The target is the type I restriction enzyme R protein N-terminal domain-containing protein from a Bacteroidota bacterium.

Target sequence: MKETLYDPVRRRVVVATPEEKVRQGFIHTLLKQGYPLSAIQVEYKVGRGRFDVAVLKQDGSLWLLAECKASSTAAAESQWLRTWAQLRRYAQALPPVHHWVVVWGSHVWCWKADTGQLLEALPPYPA

Starting nanobody, numbered sequentially along the chain: DVQLVESGGGLVQPGGSLRLSCAASESTLSKYFMAWYRQGPGEQRELVAVITTKGKTAYADSVKGRFTISRDNAKNMVYLLMSNLRPEDTAVYYCNRLFAPPWGQGTQVTVSS

Predicted starting complex, target first:
Amino acid sequence: MKETLYDPVRRRVVVATPEEKVRQGFIHTLLKQGYPLSAIQVEYKVGRGRFDVAVLKQDGSLWLLAECKASSTAAAESQWLRTWAQLRRYAQALPPVHHWVVVWGSHVWCWKADTGQLLEALPPYPA
Amino acid sequence: DVQLVESGGGLVQPGGSLRLSCAASESTLSKYFMAWYRQGPGEQRELVAVITTKGKTAYADSVKGRFTISRDNAKNMVYLLMSNLRPEDTAVYYCNRLFAPPWGQGTQVTVSS
């Protein structure tokens, strides 16, 4: 029997794969912090890339782009590097974005895109 | 802005070692994931090593076990110790913050007999 989750962004029940659980946990975190549901996109296509989660500002510009990975054991560090390298490569070809996010199991890293500074917490959604 | 200067490159025989250094002009280097990238002739720039703000490291498969990234936040320095060098390691090496756009001049590493 497959475990399922409700995805409020896509408005449907989805299979609760390990990666989907991470994505939905991140969406819940955003909602709990006051991000409007209407600003959140999943499987967001931009340029030649596709991101697990995107958040748009009111004017349609990109507030954050996020990749979500299920936590894994001994191979995690090389997957982190490949994920980070992929994000860096995409950044060169995308419209400006304010924040890059990687969600890895229970860990969330958020960087300011313009400086590379690691933030201690997700930024608030801009009013 | 943070200015980063790479040094320590040079010509080395296969199997040899080099230590690259990256000096920063700002005392706030501790807030950044720091990285070494390389670009070989006719190739795209490749991420080879990352060190997190907490000192955890990650490496590309092509250099794992041969390269060691380290940082000294008090001195605003990042290092790349390269061992057992191969001709395919020949490249310009760049130090940067993991996601910052601008690139420095880099330091050339050439591995040949």
């Amino acid at each position: 029997m497959k475990e399922t989750l409700y995805d409020p962004v896509r408005r449907r029940v989805v299979v609760a794969t390990p990666e989907e659980k991470v994505r939905q946990g991140f969406i819940h975190t955003l909602l709990k912090q006051g991000y409007p549901l209407s600003a959140i996109q999943v499987e967001y296509k931009v340029g030649r890339g596709r991101f697990d989660v995107a958040v748009l500002k009111q004017d349609g510009s990109l507030w954050l782009l996020a990749e979500c990975k299920a936590s894994s054991t001994a191979a995690a560090e090389s997957q982190w590097l490949r994920t980070w390298a992929q994000l860096r490569r995409y950044a060169q070809a995308l419209p400006p974005v304010h924040h890059w996010v990687v969600v890895w199991g229970s860990h969330v890293w958020c960087w300011k895109a313009d400086t590379g500074q690691l933030l201690e917490a997700l930024p608030p959604y801009p009013a | 802005d943070v200015q980063l200067v790479e040094s320590g490159g040079g010509l080395v025989q296969p199997g040899g070692s080099l230590r690259l250094s990256c000096a920063a002009s700002e005392s706030t280097l501790s807030k950044y994931f720091m990285a070494w990238y390389r670009q070989g002739p006719g190739e795209q720039r490749e991420l080879v090593a990352v060190i997190t703000t907490k000192g955890k490291t990650a490496y590309a498969d092509s250099v794992k076990g041969r390269f060691t990234i380290s940082r000294d936040n008090a001195k605003n320095m990042v290092y790349l110790l390269m061992s057992n060098l191969r001709p395919e390691d020949t490249a310009v090496y760049y130090c940067n913050r993991l996601f910052a756009p601008p690139w420095g001049q880099g330091t050339q590493v050439t591995v040949s007999s």

All structures and binding changes here are computed predictions, not laboratory measurements.

The first mutant is Tyr32Phe+Leu98Pro. In CDR1, Tyr32 rests against the target's Gly116 and Gln117, while Leu98 in CDR3 touches its Trp84 and Trp111. Introducing the pair lowers predicted affinity, and the starting design is kept. No reliable pose emerges; proline may distort CDR3, but the lost hydroxyl could also matter.

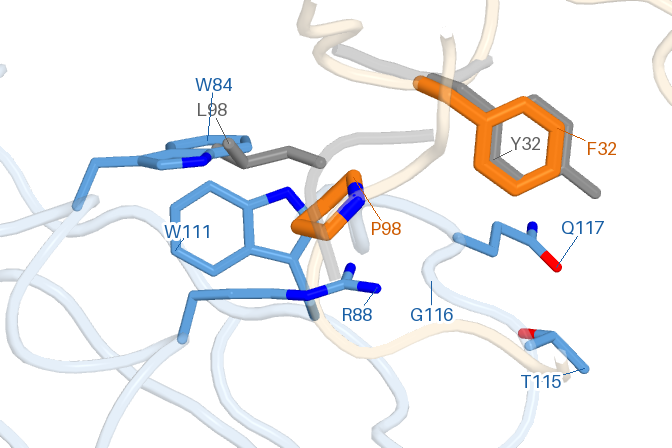
Tyr32Phe+Leu98Pro near target Trp84, Trp111, Gly116 and Gln117, with old side chains gray, new ones orange and target residues blue. Here and below, any dashes link polar atoms that lie close in one sampled model; the text follows the consensus of the predictions, so the two can differ.

Phe33Glu changes a CDR1 ring that lies against the target's Trp84, Trp109, Trp111 and Leu118. Judged against the starting design, it confers greatly diminished predicted binding. The complex cannot be modelled with confidence, plausibly because burying a charge among hydrophobic side chains is costly.

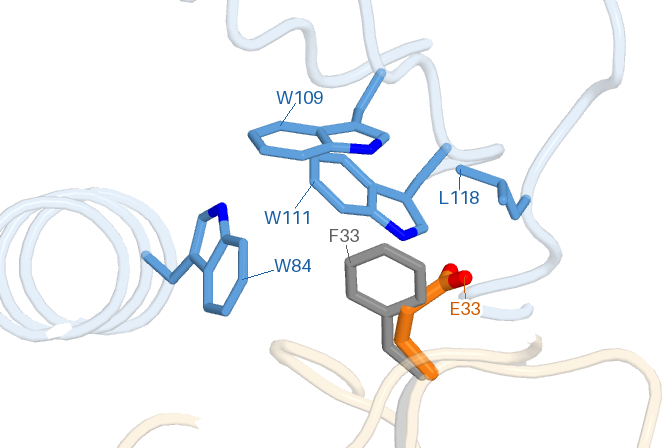
Phe33Glu overlaid on the earlier pose, with target Trp84, Trp109, Trp111 and Leu118.

Arg97Asn+Pro101Gly alters CDR3, where Arg97 hydrogen-bonds to the target's Thr115 backbone and Pro101 only grazes its Arg88, Ala113 and Asp114. What the pair produces is tighter predicted binding, and it becomes the best design so far. Asn97 keeps the Thr115 bond, and both new residues bond through their backbones to target Arg88, though binder Asp61 loses a salt bridge. Greater flexibility, or less positive charge near Arg88, may help the loop settle.

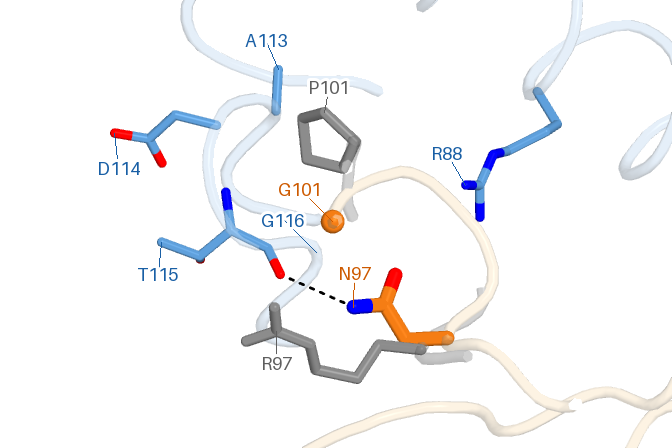
Arg97Asn+Pro101Gly with target Arg88, Asp114 and Thr115.

Phe33Tyr+Thr53Val edits the ring amid the target's tryptophans and a CDR2 threonine touching its Leu118. For this mutant, predicted affinity declines. Tyr33 no longer reaches target Trp109 and Val53 scarcely meets Leu118, so either edit could be responsible.

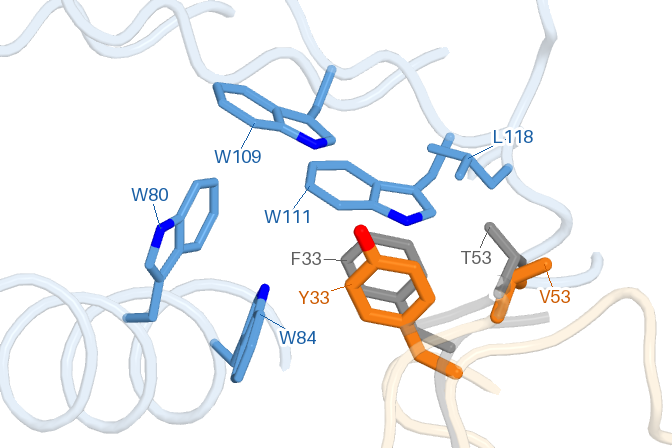
Phe33Tyr+Thr53Val with target Trp84, Trp109, Trp111 and Leu118.

Asn97Arg+Ala100Ser replaces the asparagine bonded to target Arg88 and Thr115, along with an alanine resting on Thr115. Introducing these edits sharply reduces predicted affinity. With no dependable pose, contacts offer no explanation, although the restored arginine might repel Arg88.

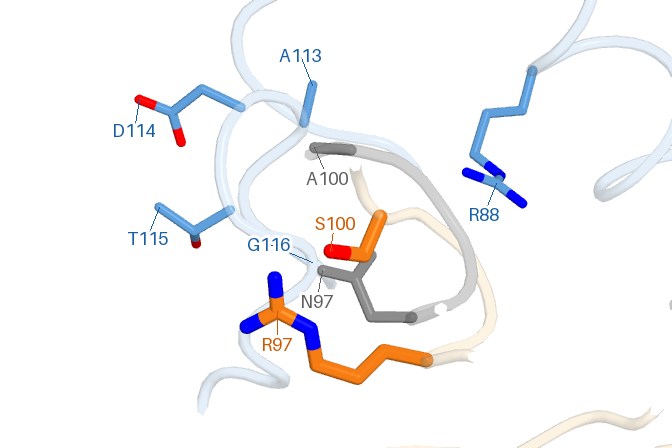
Asn97Arg+Ala100Ser with target Arg88, Asp114 and Thr115.

Ala100Trp enlarges that same small contact with target Thr115. Compared with the best design so far, it confers diminished predicted binding. The new tryptophan only brushes the target's Arg88, Thr115 and Gly116, suggesting that there is no pocket for it.

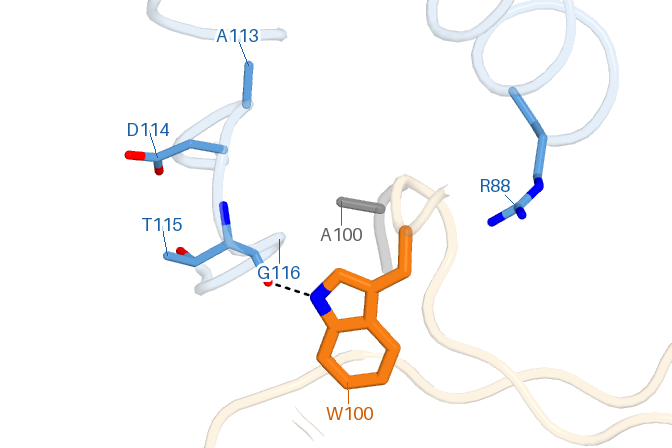
Ala100Trp with target Arg88, Thr115 and Gly116.

Phe33Tyr, now alone, adds a hydroxyl to the ring touching target Trp84, Trp109, Trp111 and Leu118. The result is weaker predicted binding. The Trp109 contact disappears again, and binder Val50 and Thr53 each lose a contact. This edit is therefore unfavorable without Thr53Val, probably because the hydroxyl fits poorly in a nonpolar patch.

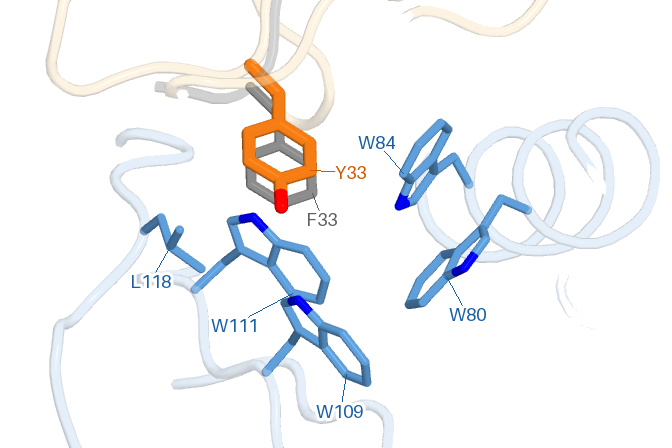
Phe33Tyr with target Trp84, Trp109, Trp111 and Leu118.

Thr53Arg+Phe99Tyr changes the threonine on target Leu118 and a CDR3 ring nestled against the target's Leu87, Trp100 and Trp111. For this mutant, predicted affinity falls steeply. No convincing pose is found. Both edits add polarity at hydrophobic contacts, but their effects cannot be separated.

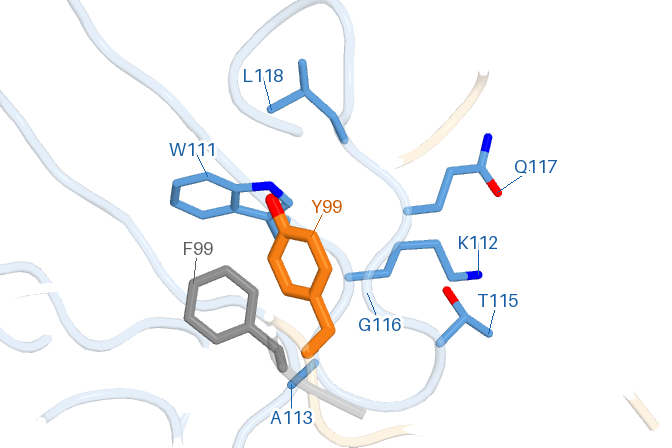
Phe99Tyr overlaid on the earlier pose, with target Trp111, Ala113 and Gly116.

Phe99Pro replaces that ring alone, on target Leu87, Trp100 and Trp111. Introducing it decreases predicted affinity. Proline touches the target's Leu87, Ala91 and Trp100 but misses Trp111, and binder Ala100 leaves target Thr115. Proline may be too short, or may bend the loop unfavorably.

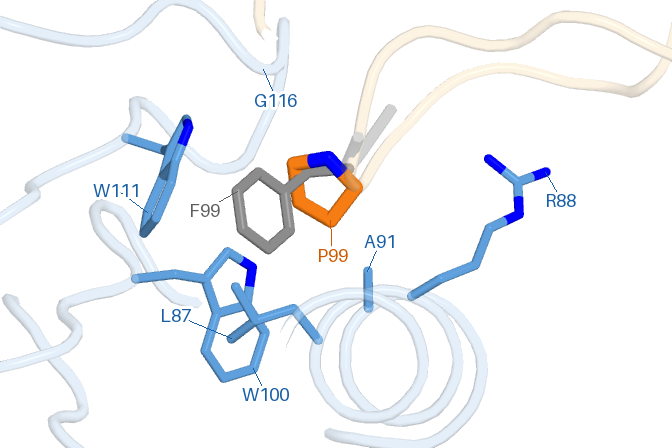
Phe99Pro with target Leu87, Ala91, Trp100 and Trp111.

Thr52Tyr edits a CDR2 residue that hardly reaches target Trp84. Judged against the best design so far, it confers improved predicted binding and is carried forward. Tyr52 both lies against Trp84 and hydrogen-bonds to it, while binder Tyr37 gains a bond to target Arg88. The longer aromatic side chain seems to span a gap, outweighing a few contacts lost nearby.

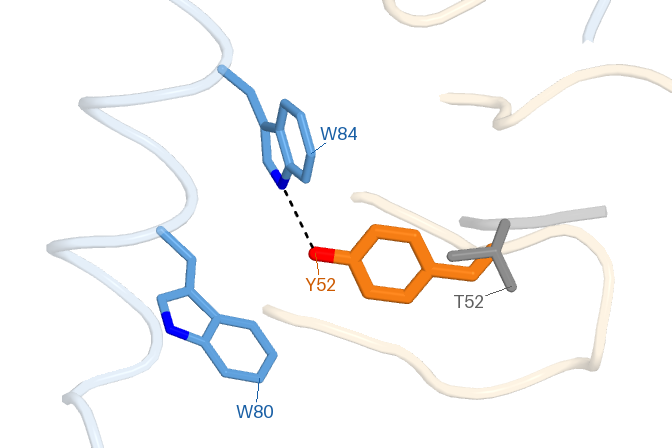
Thr52Tyr with target Trp80 and Trp84.

Asn97Arg+Ala100Ser returns, now alongside Tyr52, at two residues that each contact target Arg88 and Thr115. What it produces is much weaker predicted binding. Arg97 retains both hydrogen bonds, and Ser100 trades the Arg88 bond for one to the target's Asp114 backbone. These contacts hardly explain so large a drop, though charge repulsion remains possible.

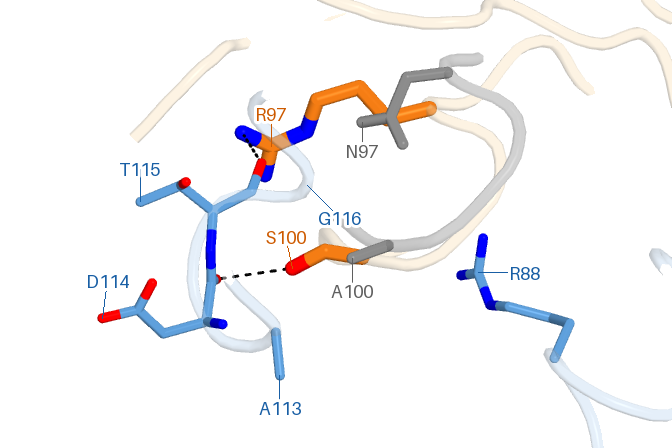
Asn97Arg+Ala100Ser with target Arg88, Asp114 and Thr115.

Phe33Trp+Tyr52Leu changes the ring currently on target Trp109 and Leu118 and the tyrosine bonded to target Trp84. For this mutant, predicted affinity drops markedly. Trp33 adds a contact with target Trp80, but Leu52 makes no stable contact. Losing the tyrosine's hold is a likely cause, although the bulkier Trp33 may contribute.

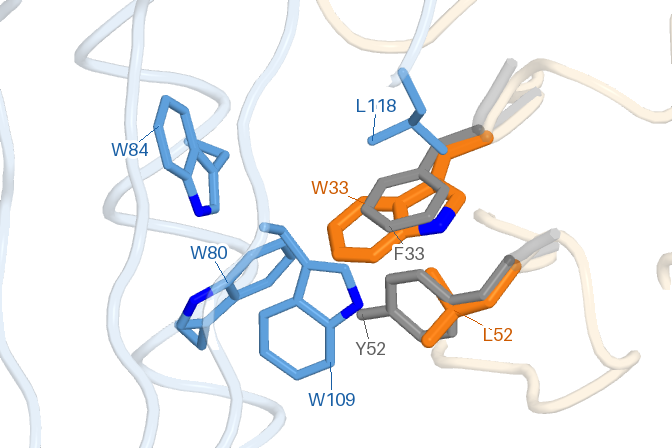
Phe33Trp+Tyr52Leu with target Trp80, Trp84, Trp109 and Leu118.

Gly101Ala adds a methyl group where the binder's backbone bonds to target Arg88. Introducing it leaves predicted affinity about unchanged, and glycine stays. The bond survives, as a main-chain interaction can, while gains and losses elsewhere apparently balance.

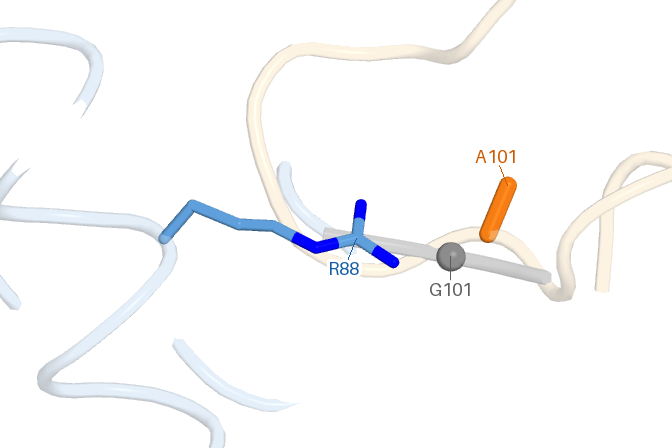
Gly101Ala with target Arg88.

Tyr32Arg+Phe99Thr removes two rings, the first on target Gly116 and Gln117, the second now on target Trp84, Trp111 and Gly116. Against the best design so far, the pair confers far poorer predicted binding. The pose is too uncertain to interpret, but either polar replacement could sacrifice hydrophobic packing.

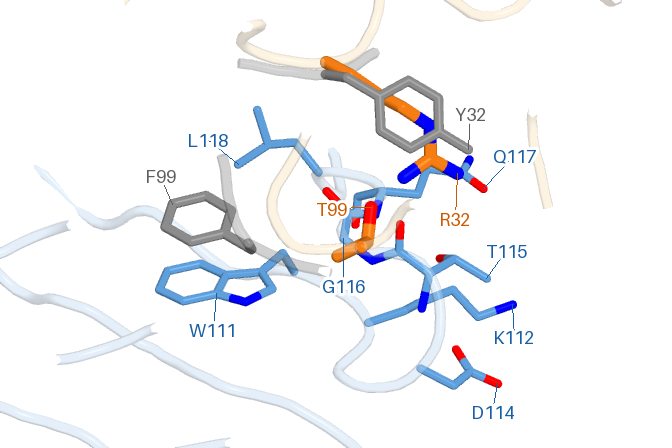
Tyr32Arg+Phe99Thr overlaid on the earlier pose, with target Trp111, Gly116 and Gln117.

Tyr32Val+Gly101Asn edits the tyrosine on target Gly116 and Gln117 and the glycine bonded to target Arg88. The outcome is weaker predicted binding. Both positions keep those contacts, yet binder Tyr37 and Tyr52 lose their hydrogen bonds to the target. A small shift of the interface may be involved, attributable to neither edit alone.

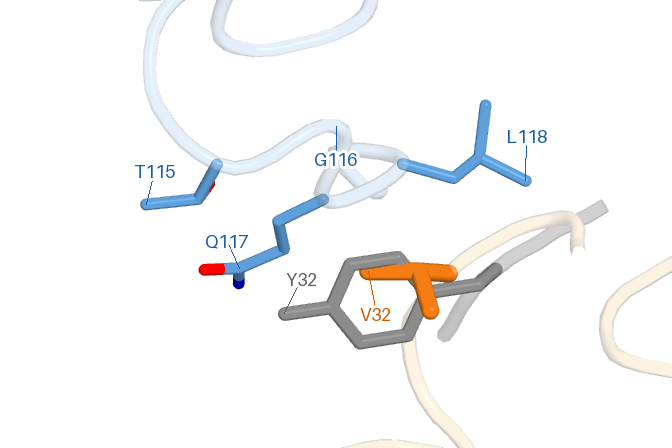
Tyr32Val with target Gly116 and Gln117.

Phe99Ile substitutes a branched aliphatic chain for the ring on target Trp84, Trp111 and Gly116. For this mutant, predicted affinity improves, making it the best design so far. Ile99 touches the target's Leu87, Trp111, Ala113 and Gly116, and binder Leu47 and Val50 regain contact with target Trp84. Isoleucine probably fits this hollow better than a flat ring, while keeping the Trp111 contact that proline lacks.

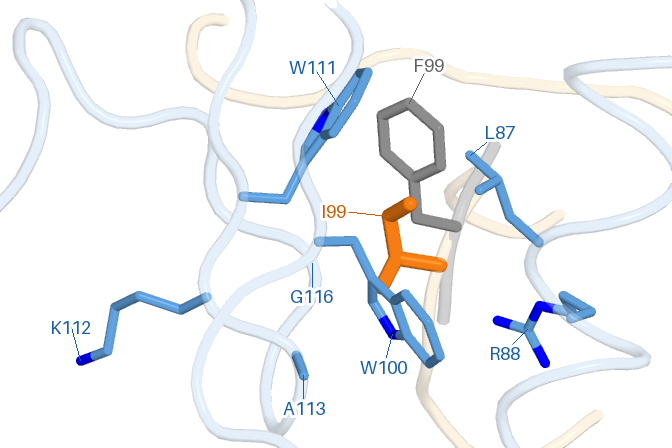
Phe99Ile with target Leu87, Trp111, Ala113 and Gly116.

Tyr59Leu changes a CDR2 residue whose backbone bonds to target Glu77. Introducing it makes little difference to predicted affinity, and tyrosine is retained. Leu59 merely skims target Leu81 and the bond is gone, suggesting that this contact contributes little.

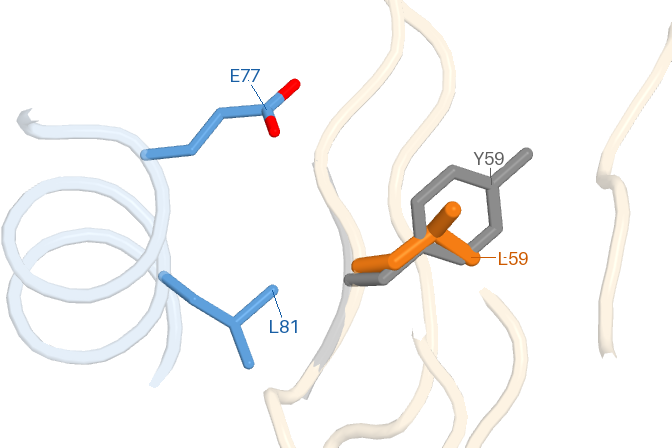
Tyr59Leu with target Glu77 and Leu81.

Ala58Asn+Leu98Trp enlarges a CDR2 alanine lightly touching target Glu77, Leu81 and Trp84, and the leucine on target Trp84 and Leu87. Relative to the best design so far, it confers greatly diminished predicted binding. Asn58 meets Leu81, and Trp98 meets target Trp84 and Trp111. However, binder Phe33 and Val50 lose their packing on Trp84 and Tyr52 its hydrogen bond, so the added bulk may crowd out existing partners.

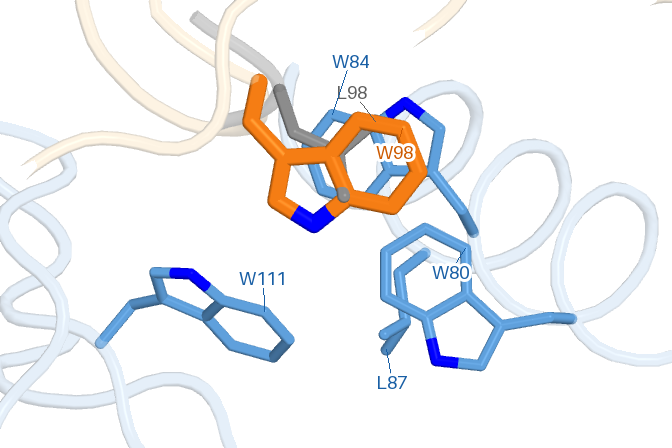
Leu98Trp with target Trp84, Leu87 and Trp111.

Asn97Gln lengthens by one methylene the residue bonded to target Arg88 and Thr115. What it produces is far weaker predicted binding. Gln97 loses both bonds and only grazes Thr115. Since the longer arginine can make these bonds, length alone is not the explanation; the exact placement of asparagine's amide probably matters.

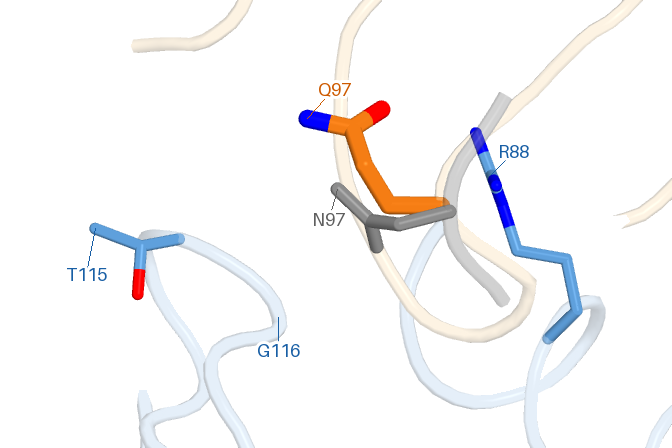
Asn97Gln with target Arg88, Thr115 and Gly116.

The best design overall carries Thr52Tyr+Arg97Asn+Phe99Ile+Pro101Gly. It is predicted to bind far better than the starting nanobody, with a confidently modelled interface.

Final sequence: DVQLVESGGGLVQPGGSLRLSCAASESTLSKYFMAWYRQGPGEQRELVAVIYTKGKTAYADSVKGRFTISRDNAKNMVYLLMSNLRPEDTAVYYCNNLIAGPWGQGTQVTVSS

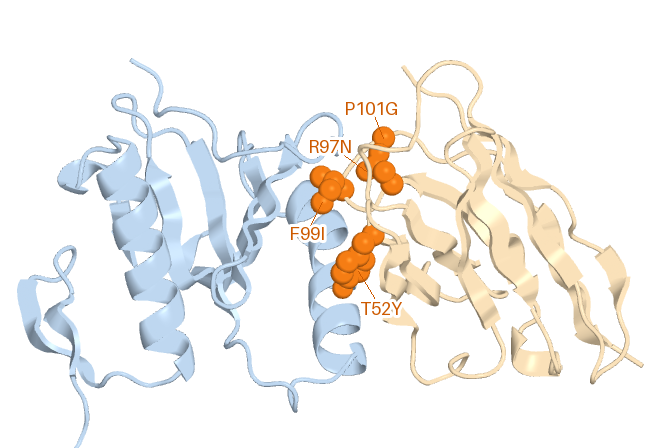
The whole final complex, with the target pale blue, the binder pale orange and side chains that differ from the start as orange spheres.

The predictions favor a binder that closely covers the target's hydrophobic surface around Trp84, Leu87, Trp109 and Trp111. On the binder, that means phenylalanine at 33, a tyrosine at 52 that can both pack and hydrogen-bond, and isoleucine at 99. They also favor a compact CDR3 that bonds to target Arg88 and the Thr115 backbone, with asparagine at 97, alanine at 100 and glycine or alanine at 101. Binder position 59 tolerates leucine, while Tyr32 and Leu98 are reasonable to keep, although they are only ever changed alongside other edits.

The predictions disfavor a charge or hydroxyl at binder position 33, glutamine at 97, proline at 99 and tryptophan at 100, as well as arginine at 97 paired with serine at 100. New contacts appear most useful when they fill a gap without displacing the packing around the target's Trp84.